# Reading an antibody interface on a multi-ubiquitin domain protein

The starting design is an antibody Fv modelled against a multi-ubiquitin domain-containing protein from Hyphomicrobiales, or possibly one domain of it. Every structure and binding outcome here is computed, and nothing has been measured.

Target: MANPNADTVEIFVNTQPHHVSKGEISHADLVKIAYGVVGEEVRGYSVTYERGPNPDKPDDVLPFGGSIKVKKDMRFDVFPTGRS

Starting design: VH: QVQLQESGPGLVKPSETLSLTCTVSGGSMKGYKWSWIRQPPGKGLEWIGYINYKGIAQYNPSLKSRVTISVDTAKNQFSLNLNSVTAADTAVYYCARSARILVDPDDYFRTMDVWGQGTPVTVSS VL: DIVMTQSPLSLPVTPGEPASMSCRSSQSLQLSDGYNLLDWYLQKPGQSPQLLIYLASYRASGVSDRFSGSGSGTNFTLKISRVEAEDVGVYYCMQDYRRPYTFGPGTKVDIK

The two are predicted to dock like this:
Amino acid sequence: MANPNADTVEIFVNTQPHHVSKGEISHADLVKIAYGVVGEEVRGYSVTYERGPNPDKPDDVLPFGGSIKVKKDMRFDVFPTGRS
Amino acid sequence: QVQLQESGPGLVKPSETLSLTCTVSGGSMKGYKWSWIRQPPGKGLEWIGYINYKGIAQYNPSLKSRVTISVDTAKNQFSLNLNSVTAADTAVYYCARSARILVDPDDYFRTMDVWGQGTPVTVSS
Amino acid sequence: DIVMTQSPLSLPVTPGEPASMSCRSSQSLQLSDGYNLLDWYLQKPGQSPQLLIYLASYRASGVSDRFSGSGSGTNFTLKISRVEAEDVGVYYCMQDYRRPYTFGPGTKVDIK
């Protein structure tokens, strides 16, 4: 009867849907979701988001070491730093 | 109120770079996405990409290797550079503003509510 | 990429009569909260596109109530209750559910 994902929300990472826990998601979490990379190497990735929870900054950068409250249908883009 | 106007050369030689500028008048660039869309002669519309006032951009993957969108908030302008053009890049190029829709306070959507008049670009020897 | 199709591609109309056109997407445009990320634009002859309908069914500011949008998931309809001469042009649907954002090929509305 209960939805097994009742404590999760759907977000998009590099256009792909993912179900993540409600609450905060970190830069490191998103790099892991997108590329499977963990540890010091996550510093080499940039994260941007759209449809964020702050109406003054709905589309912005999520910096290394940062976290943001997850809002359903947020769009995250994760890519290596220095891409031209 | 808010008005967008494309400018740039109407003729570009193959292999060169197409450069266009959109000037925004009657409003601030903050809080919006600023888009480029093109329409080849007699054909439909193609989304090229968008940028916000902080310079965060997203591009159509079909053009990503050749396209750059940039913003100059001091001039209230954003620009399109498309490298290595061919005849397939001949089109009318539009700039547009994507504004937030406040249908539900918990949701955040955007739609292209203001468009420039478009500028034709021909790629020809 | 999400492929958008429209039918008919050409729609001859008589002023005063209703008109209807459809838009289909290759995958659902519906978010988990039920909103459908489908917009309709009208491009009148010699003009740039203008927004008519957003989120499948909401009319943009200043758009006549003769226009209505409906549908969900993969199947969407735009209706004109009584066609007027100023309604001539090409009607495009567009999705912004997933990048790249894509348009349908358009339905060209002409007076018979």
């Amino acid at each position: 009867m209960a939805n097994p994902n009742a404590d999760t929300v759907e977000i998009f990472v590099n256009t792909q849907p993912h179900h993540v826990s409600k609450g905060e998601i970190s830069h490191a979490d998103l790099v892991k979701i997108a590329y499977g990379v963990v540890g010091e190497e996550v510093r080499g990735y940039s994260v941007t988001y759209e449809r964020g929870p702050n109406p003054d900054k709905p589309d912005d950068v999520l910096p290394f070491g940062g976290s943001i409250k997850v809002k359903k249908d947020m769009r995250f883009d994760v890519f290596p730093t220095g891409r031209s | 109120q808010v008005q967008l106007q494309e400018s740039g050369p109407g003729l570009v030689k193959p292999s060169e770079t197409l450069s266009l500028t959109c000037t925004v008048s009657g409003g601030s660039m903050k809080g919006y996405k600023w888009s480029w869309i093109r329409q080849p002669p007699g054909k439909g519309l193609e989304w090229i990409g968008y940028i916000n006032y902080k310079g965060i951009a997203q591009y159509n993957p079909s053009l990503k290797s050749r396209v750059t969108i940039s913003v100059d908030t001091a001039k209230n302008q954003f620009s399109l550079n498309l490298n290595s053009v061919t005849a397939a890049d001949t089109a009318v190029y539009y700039c547009a503003r994507s504004a937030r829709i406040l249908v539900d306070p918990d949701d955040y959507f955007r739609t292209m509510d203001v468009w420039g008049q478009g500028t034709p670009v021909t790629v020809s020897s | 990429d999400i492929v958008m199709t429209q039918s008919p591609l050409s729609l001859p109309v008589t002023p005063g009569e209703p008109a209807s056109m459809s838009c289909r997407s290759s995958q659902s445009l519906q978010l988990s909260d039920g909103y459908n990320l489908l917009d309709w634009y009208l491009q009148k002859p010699g003009q740039s596109p203008q927004l008519l309908i957003y989120l499948a069914s909401y009319r943009a500011s200043g758009v006549s109530d003769r226009f209505s949008g409906s549908g969900s998931g993969t199947n969407f309809t735009l209706k004109i209750s009584r066609v007027e001469a100023e309604d001539v042009g090409v009607y495009y649907c567009m999705q912004d559910y997933r990048r790249p954002y894509t348009f349908g090929p358009g339905t060209k509305v002409d007076i018979k």

Binder residues are marked HC (heavy chain) or LC (light chain), and unmarked residues belong to the target. Numbering runs sequentially along each chain.

The Fv sits across several target strands and their neighbouring loops. On the strands, HC K33 and HC Y50 meet E50, HC Q58 meets D77, and LC R99 bridges both acids. CDR-H2 reaches the loop carrying D59 and D60, while CDR-H3 lies against R51 and P58. The light chain also covers F12, T15 and D73.

Each step is compared with the baseline, the best design so far.

## Step 1: LC L31T/R98G

Is LC L31T/R98G favourable or unfavourable for binding?

Result: Unfavourable, the prediction says.

LC L31 in CDR-L1 rests against D73, and LC R98 in CDR-L3 lies along T15, hydrogen bonding to its backbone. The variant cannot be placed reliably. Both replacements remove side-chain surface, and either could be responsible.

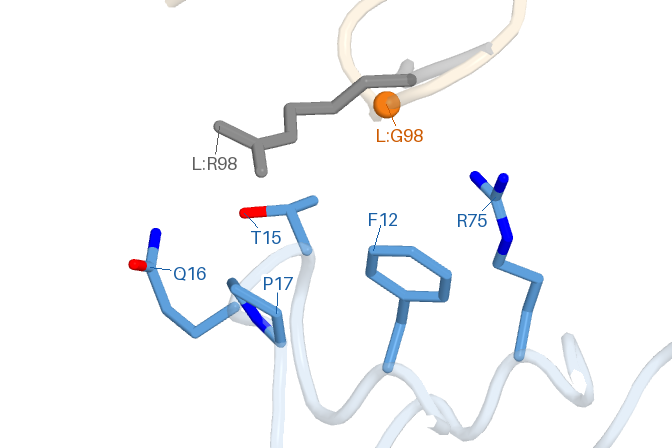
LC R98G near F12, T15 and Q16, with the old side chain gray, the new one orange and target residues blue. Each close-up shows one of several predicted models, with close polar atoms joined by dashes; some don't hold up in repeat predictions, and the text doesn't count them.

## Step 2: HC D106G/LC L31D

Briefly, what does HC D106G/LC L31D do to binding?

Result: It is predicted to impair it.

HC D106 in CDR-H3 hydrogen bonds to K71 through its backbone, which glycine could also do, though it may loosen the loop. LC D31 would put an acid beside the acidic D73. Repulsion is plausible, but no dependable pose emerges to check it.

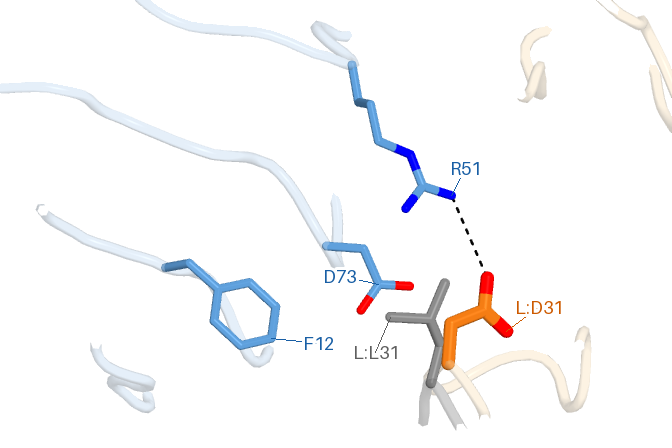
LC L31D with F12, R51 and D73.

## Step 3: HC Y108V

Does the HC Y108V variant gain or lose affinity?

Result: Neither; computed affinity is about the same.

The CDR-H3 tyrosine leans on R51 and P58. Valine keeps only P58, while LC S32 picks up a hydrogen bond to D73. The ring appears dispensable here, and the starting design remains the baseline.

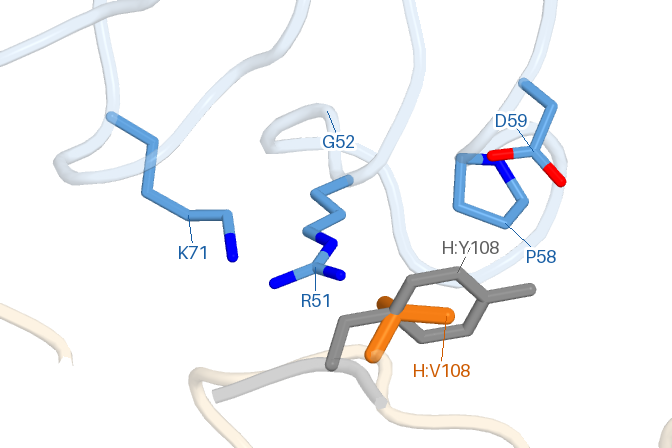
HC Y108V near R51, P58 and D59.

## Step 4: LC L37I/R99N

Would LC L37I/R99N count as an affinity-maturing change?

Result: No, it erodes predicted affinity.

LC L37 in CDR-L1 only grazes R51 and R75. LC R99 in CDR-L3 forms salt bridges with E50 and D77, which neutral asparagine cannot make. The variant's placement is uncertain. The lost charge is the likelier cause, though it is not tested alone.

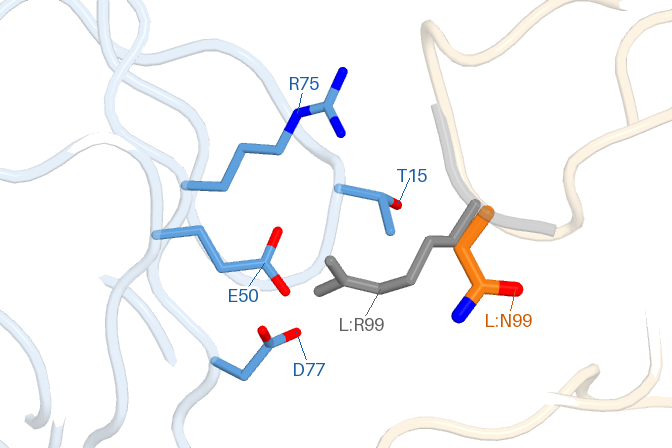
LC R99N laid onto the earlier design's pose, with E50, R75 and D77.

## Step 5: HC Q58Y/LC L31D

Is HC Q58Y/LC L31D favourable for binding?

Result: The model finds it unfavourable.

HC Q58 in CDR-H2 hydrogen bonds to D77, and a bulkier tyrosine may not reproduce that geometry. LC L31D again threatens to bring like charges together at D73. With no trustworthy pose, the effects cannot be separated.

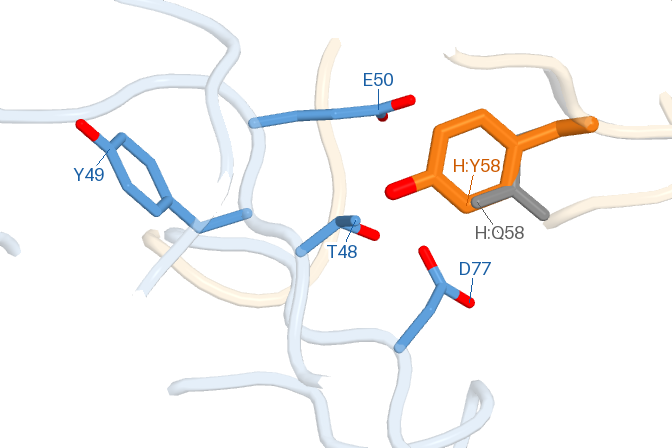
HC Q58Y laid onto the earlier design's pose, with T48, E50 and D77.

## Step 6: HC Y50W/I56P

In short, how does HC Y50W/I56P affect binding?

Result: It impairs modelled binding.

Both positions lie in CDR-H2. HC Y50 hydrogen bonds to E50, and HC I56 nestles against T48, D60 and V61. Tryptophan lacks the hydroxyl and proline constrains the backbone, so either might explain why the variant finds no clear seat.

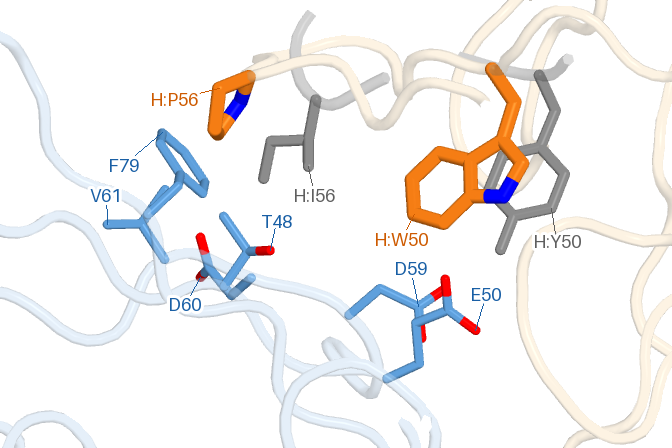
HC Y50W/I56P with T48, E50, D60 and V61.

## Step 7: HC Y108N/LC L31D

Is affinity gained or lost with HC Y108N/LC L31D?

Result: The variant is expected to lose affinity.

Asparagine offers less nonpolar surface to R51 and P58 than tyrosine, and the new arrangement is unresolved. LC L31D has now appeared in losses with three different partners. That makes an acid beside D73 suspect, without clearing HC Y108N.

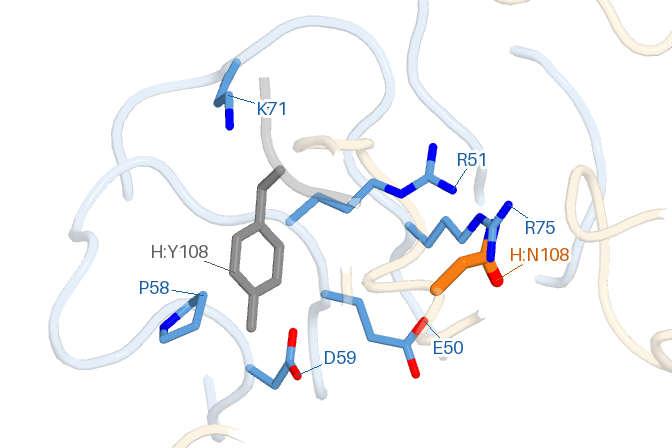
HC Y108N laid onto the earlier design's pose, with R51 and P58.

## Step 8: HC I56L/T111I

Does HC I56L/T111I mature affinity?

Result: Yes, predicted affinity rises, and this becomes the baseline.

At HC position 56, leucine keeps contact with D60 but gives up T48 and V61. HC position 111 in CDR-H3 makes no consistent target contact before or after. Elsewhere, HC D107 gains a salt bridge with K71. A subtle loop adjustment is possible, but the contacts at the replaced positions do not explain the gain.

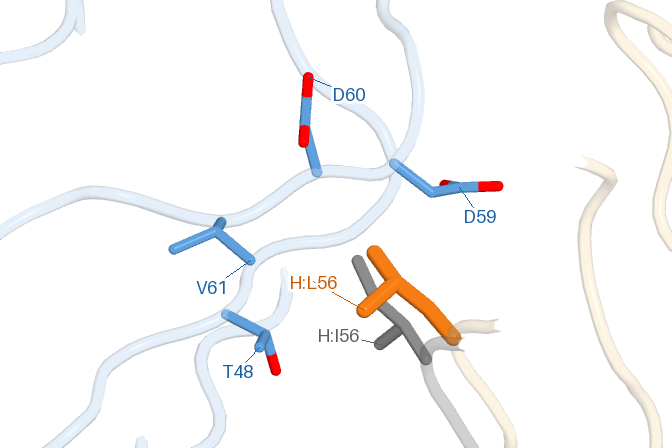
HC I56L with T48, D60 and V61.

## Step 9: LC L31Y

Is LC L31Y favourable or unfavourable?

Result: Strongly unfavourable in the prediction.

Swapping the leucine beside D73 for tyrosine is enough to leave the Fv without a convincing pose. Together with the paired threonine and aspartate variants, this suggests the site prefers a medium-sized aliphatic side chain.

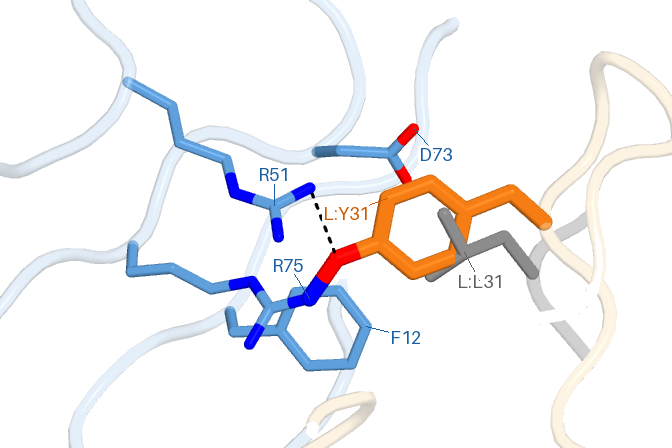
LC L31Y with F12, D73 and R75.

## Step 10: HC N52G/K54N

Briefly, what happens to binding with HC N52G/K54N?

Result: Predicted binding improves greatly, and both replacements join the baseline.

In CDR-H2, HC N52 by now only brushes D59, and glycine makes no lasting contact. HC K54 has a salt bridge with D60, which asparagine trades for a hydrogen bond to the D59 backbone.

HC K33 gains a salt bridge with D59 while losing some close contact with E50. HC Y108 exchanges a hydrogen bond to the target's G52 backbone for one from its own backbone to R51. The smaller residues may let the acidic loop settle better, though neither can take the credit alone.

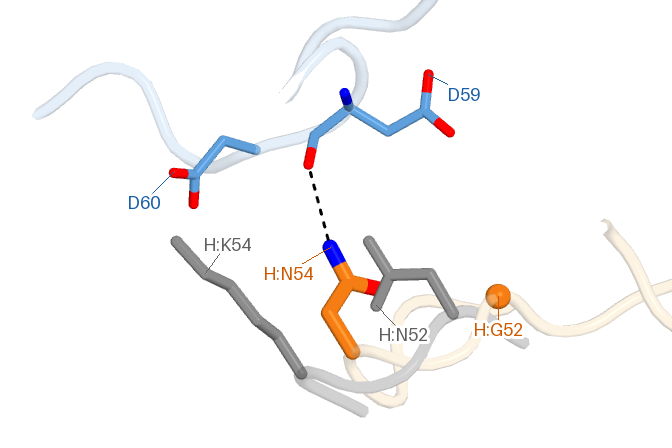
HC N52G/K54N with D59 and D60.

## Step 11: HC N54L/L56F

Does HC N54L/L56F gain or lose affinity?

Result: It loses a great deal of computed affinity.

Leucine's side chain cannot replace the HC N54 hydrogen bond and scarcely reaches D59. Phenylalanine at HC position 56 keeps T48 but trades D60 for V61, and HC F109 loses contact with R51. Gains elsewhere, including HC Y108 against P58, do not compensate. A weaker hold on the acidic loop may be the cost.

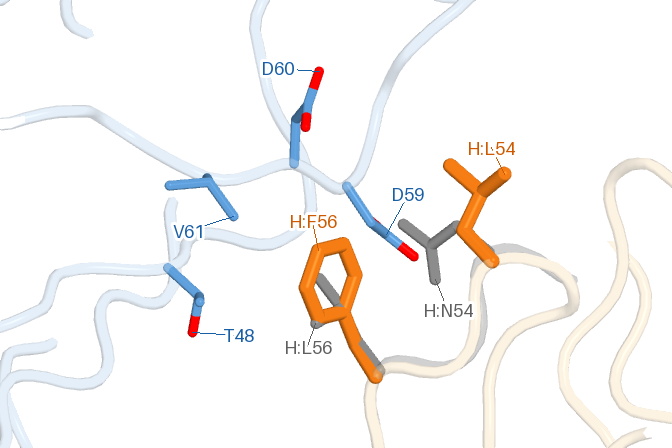
HC N54L/L56F with T48, D59, D60 and V61.

## Step 12: HC L56Y/D107S

Would HC L56Y/D107S be considered affinity-maturing?

Result: No, it sharply erodes modelled affinity.

In the baseline, HC L56 touches T48 and D60, while HC D107 in CDR-H3 forms salt bridges with R51 and K71. Serine removes that charge and tyrosine adds bulk. Either could hurt, and the variant's pose is too uncertain to say which.

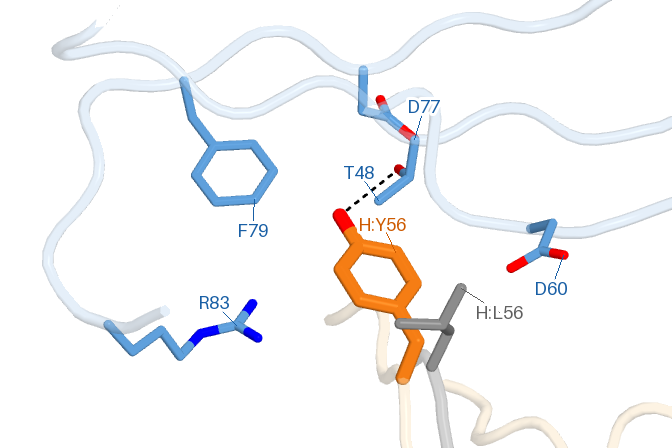
HC L56Y with T48, D60 and F79.

## Step 13: HC Y108F

Does HC Y108F favour binding?

Result: It looks neutral in the model, so the baseline keeps tyrosine.

Phenylalanine preserves the backbone hydrogen bond and side-chain contact with R51, and also reaches P58. Like valine earlier, it suggests the hydroxyl contributes little.

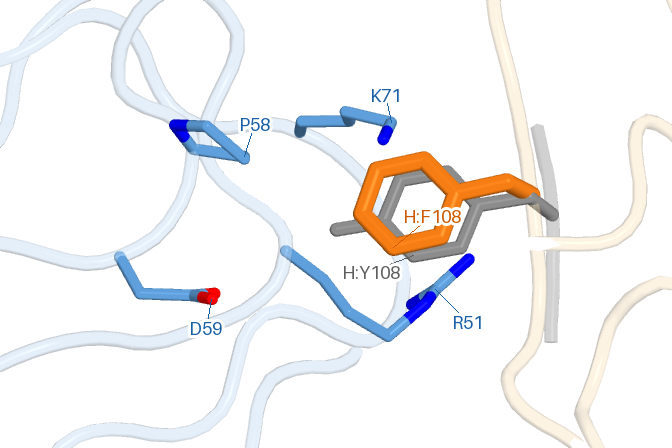
HC Y108F with R51 and P58.

## Step 14: LC R98I

In brief, how does LC R98I affect binding?

Result: It improves predicted binding and enters the baseline.

At this point the CDR-L3 arginine simply lies against T15. Isoleucine keeps that contact and adds F12. The patch seems to reward nonpolar surface more than charge, which also fits the loss in step 1, where glycine offered neither.

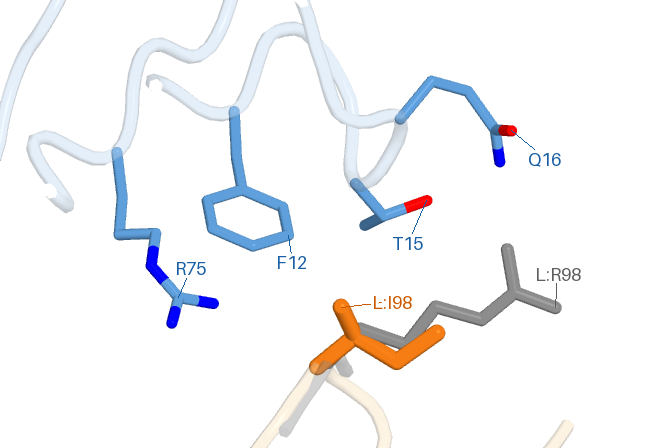
LC R98I with F12 and T15.

## Step 15: HC L102K/LC R99G

Does the HC L102K/LC R99G variant gain or lose affinity?

Result: It loses heavily in predicted affinity.

HC position 102 in CDR-H3 has no regular target contact with either residue. LC G99 gives up the salt bridges with E50 and D77, and its backbone hydrogen bonds to T15 and Q16 instead. The Fv shifts: HC Y50 leaves E50, and HC K33 moves from D59 to D77. As in step 4, this points to LC R99 as an anchor, though again it is not replaced alone.

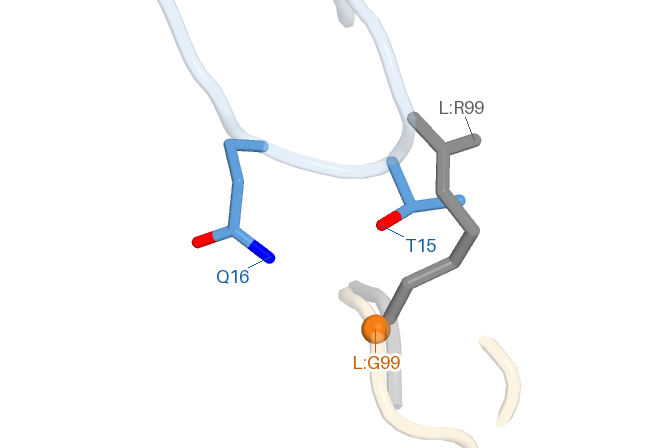
LC R99G with T15 and Q16, the old binder laid onto the new pose.

## The final design

The best design comes from step 14 and carries HC N52G/K54N/I56L/T111I and LC R98I. It is predicted to bind far better than the start, with a confidently modelled interface.

Final design: VH: QVQLQESGPGLVKPSETLSLTCTVSGGSMKGYKWSWIRQPPGKGLEWIGYIGYNGLAQYNPSLKSRVTISVDTAKNQFSLNLNSVTAADTAVYYCARSARILVDPDDYFRIMDVWGQGTPVTVSS VL: DIVMTQSPLSLPVTPGEPASMSCRSSQSLQLSDGYNLLDWYLQKPGQSPQLLIYLASYRASGVSDRFSGSGSGTNFTLKISRVEAEDVGVYYCMQDYIRPYTFGPGTKVDIK

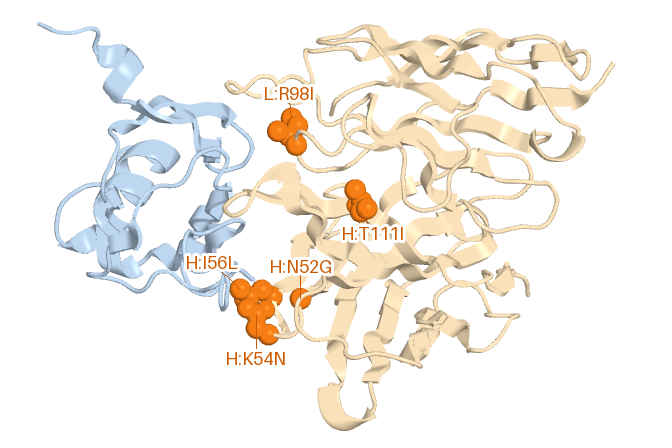
The whole final complex, with the target pale blue, the binder pale orange and side chains that differ from the start as orange spheres.

## What this target wants

The predictions favour positive charge and hydrogen bond donors facing the target's acids. LC R99 spans E50 and D77, supported by HC Y50 and HC Q58, while HC K33 and HC R110 pair with D59. Beside that loop, HC G52 and HC N54 work well together, with leucine at HC position 56.

The basic patch of R51, K71 and K72 is matched by acids: HC D107 reaches across it, and LC D33 meets K72. Around F12, the models favour nonpolar contact from LC L31, LC I98 and the ring of LC Y97. HC position 108 tolerates valine or phenylalanine with no predicted gain.

The clearest thing to avoid is tyrosine at LC position 31. Paired replacements also argue, less directly, against an acid or threonine there, proline or aromatics at HC position 56, leucine at HC position 54, and removing the charge from LC R99 or HC D107.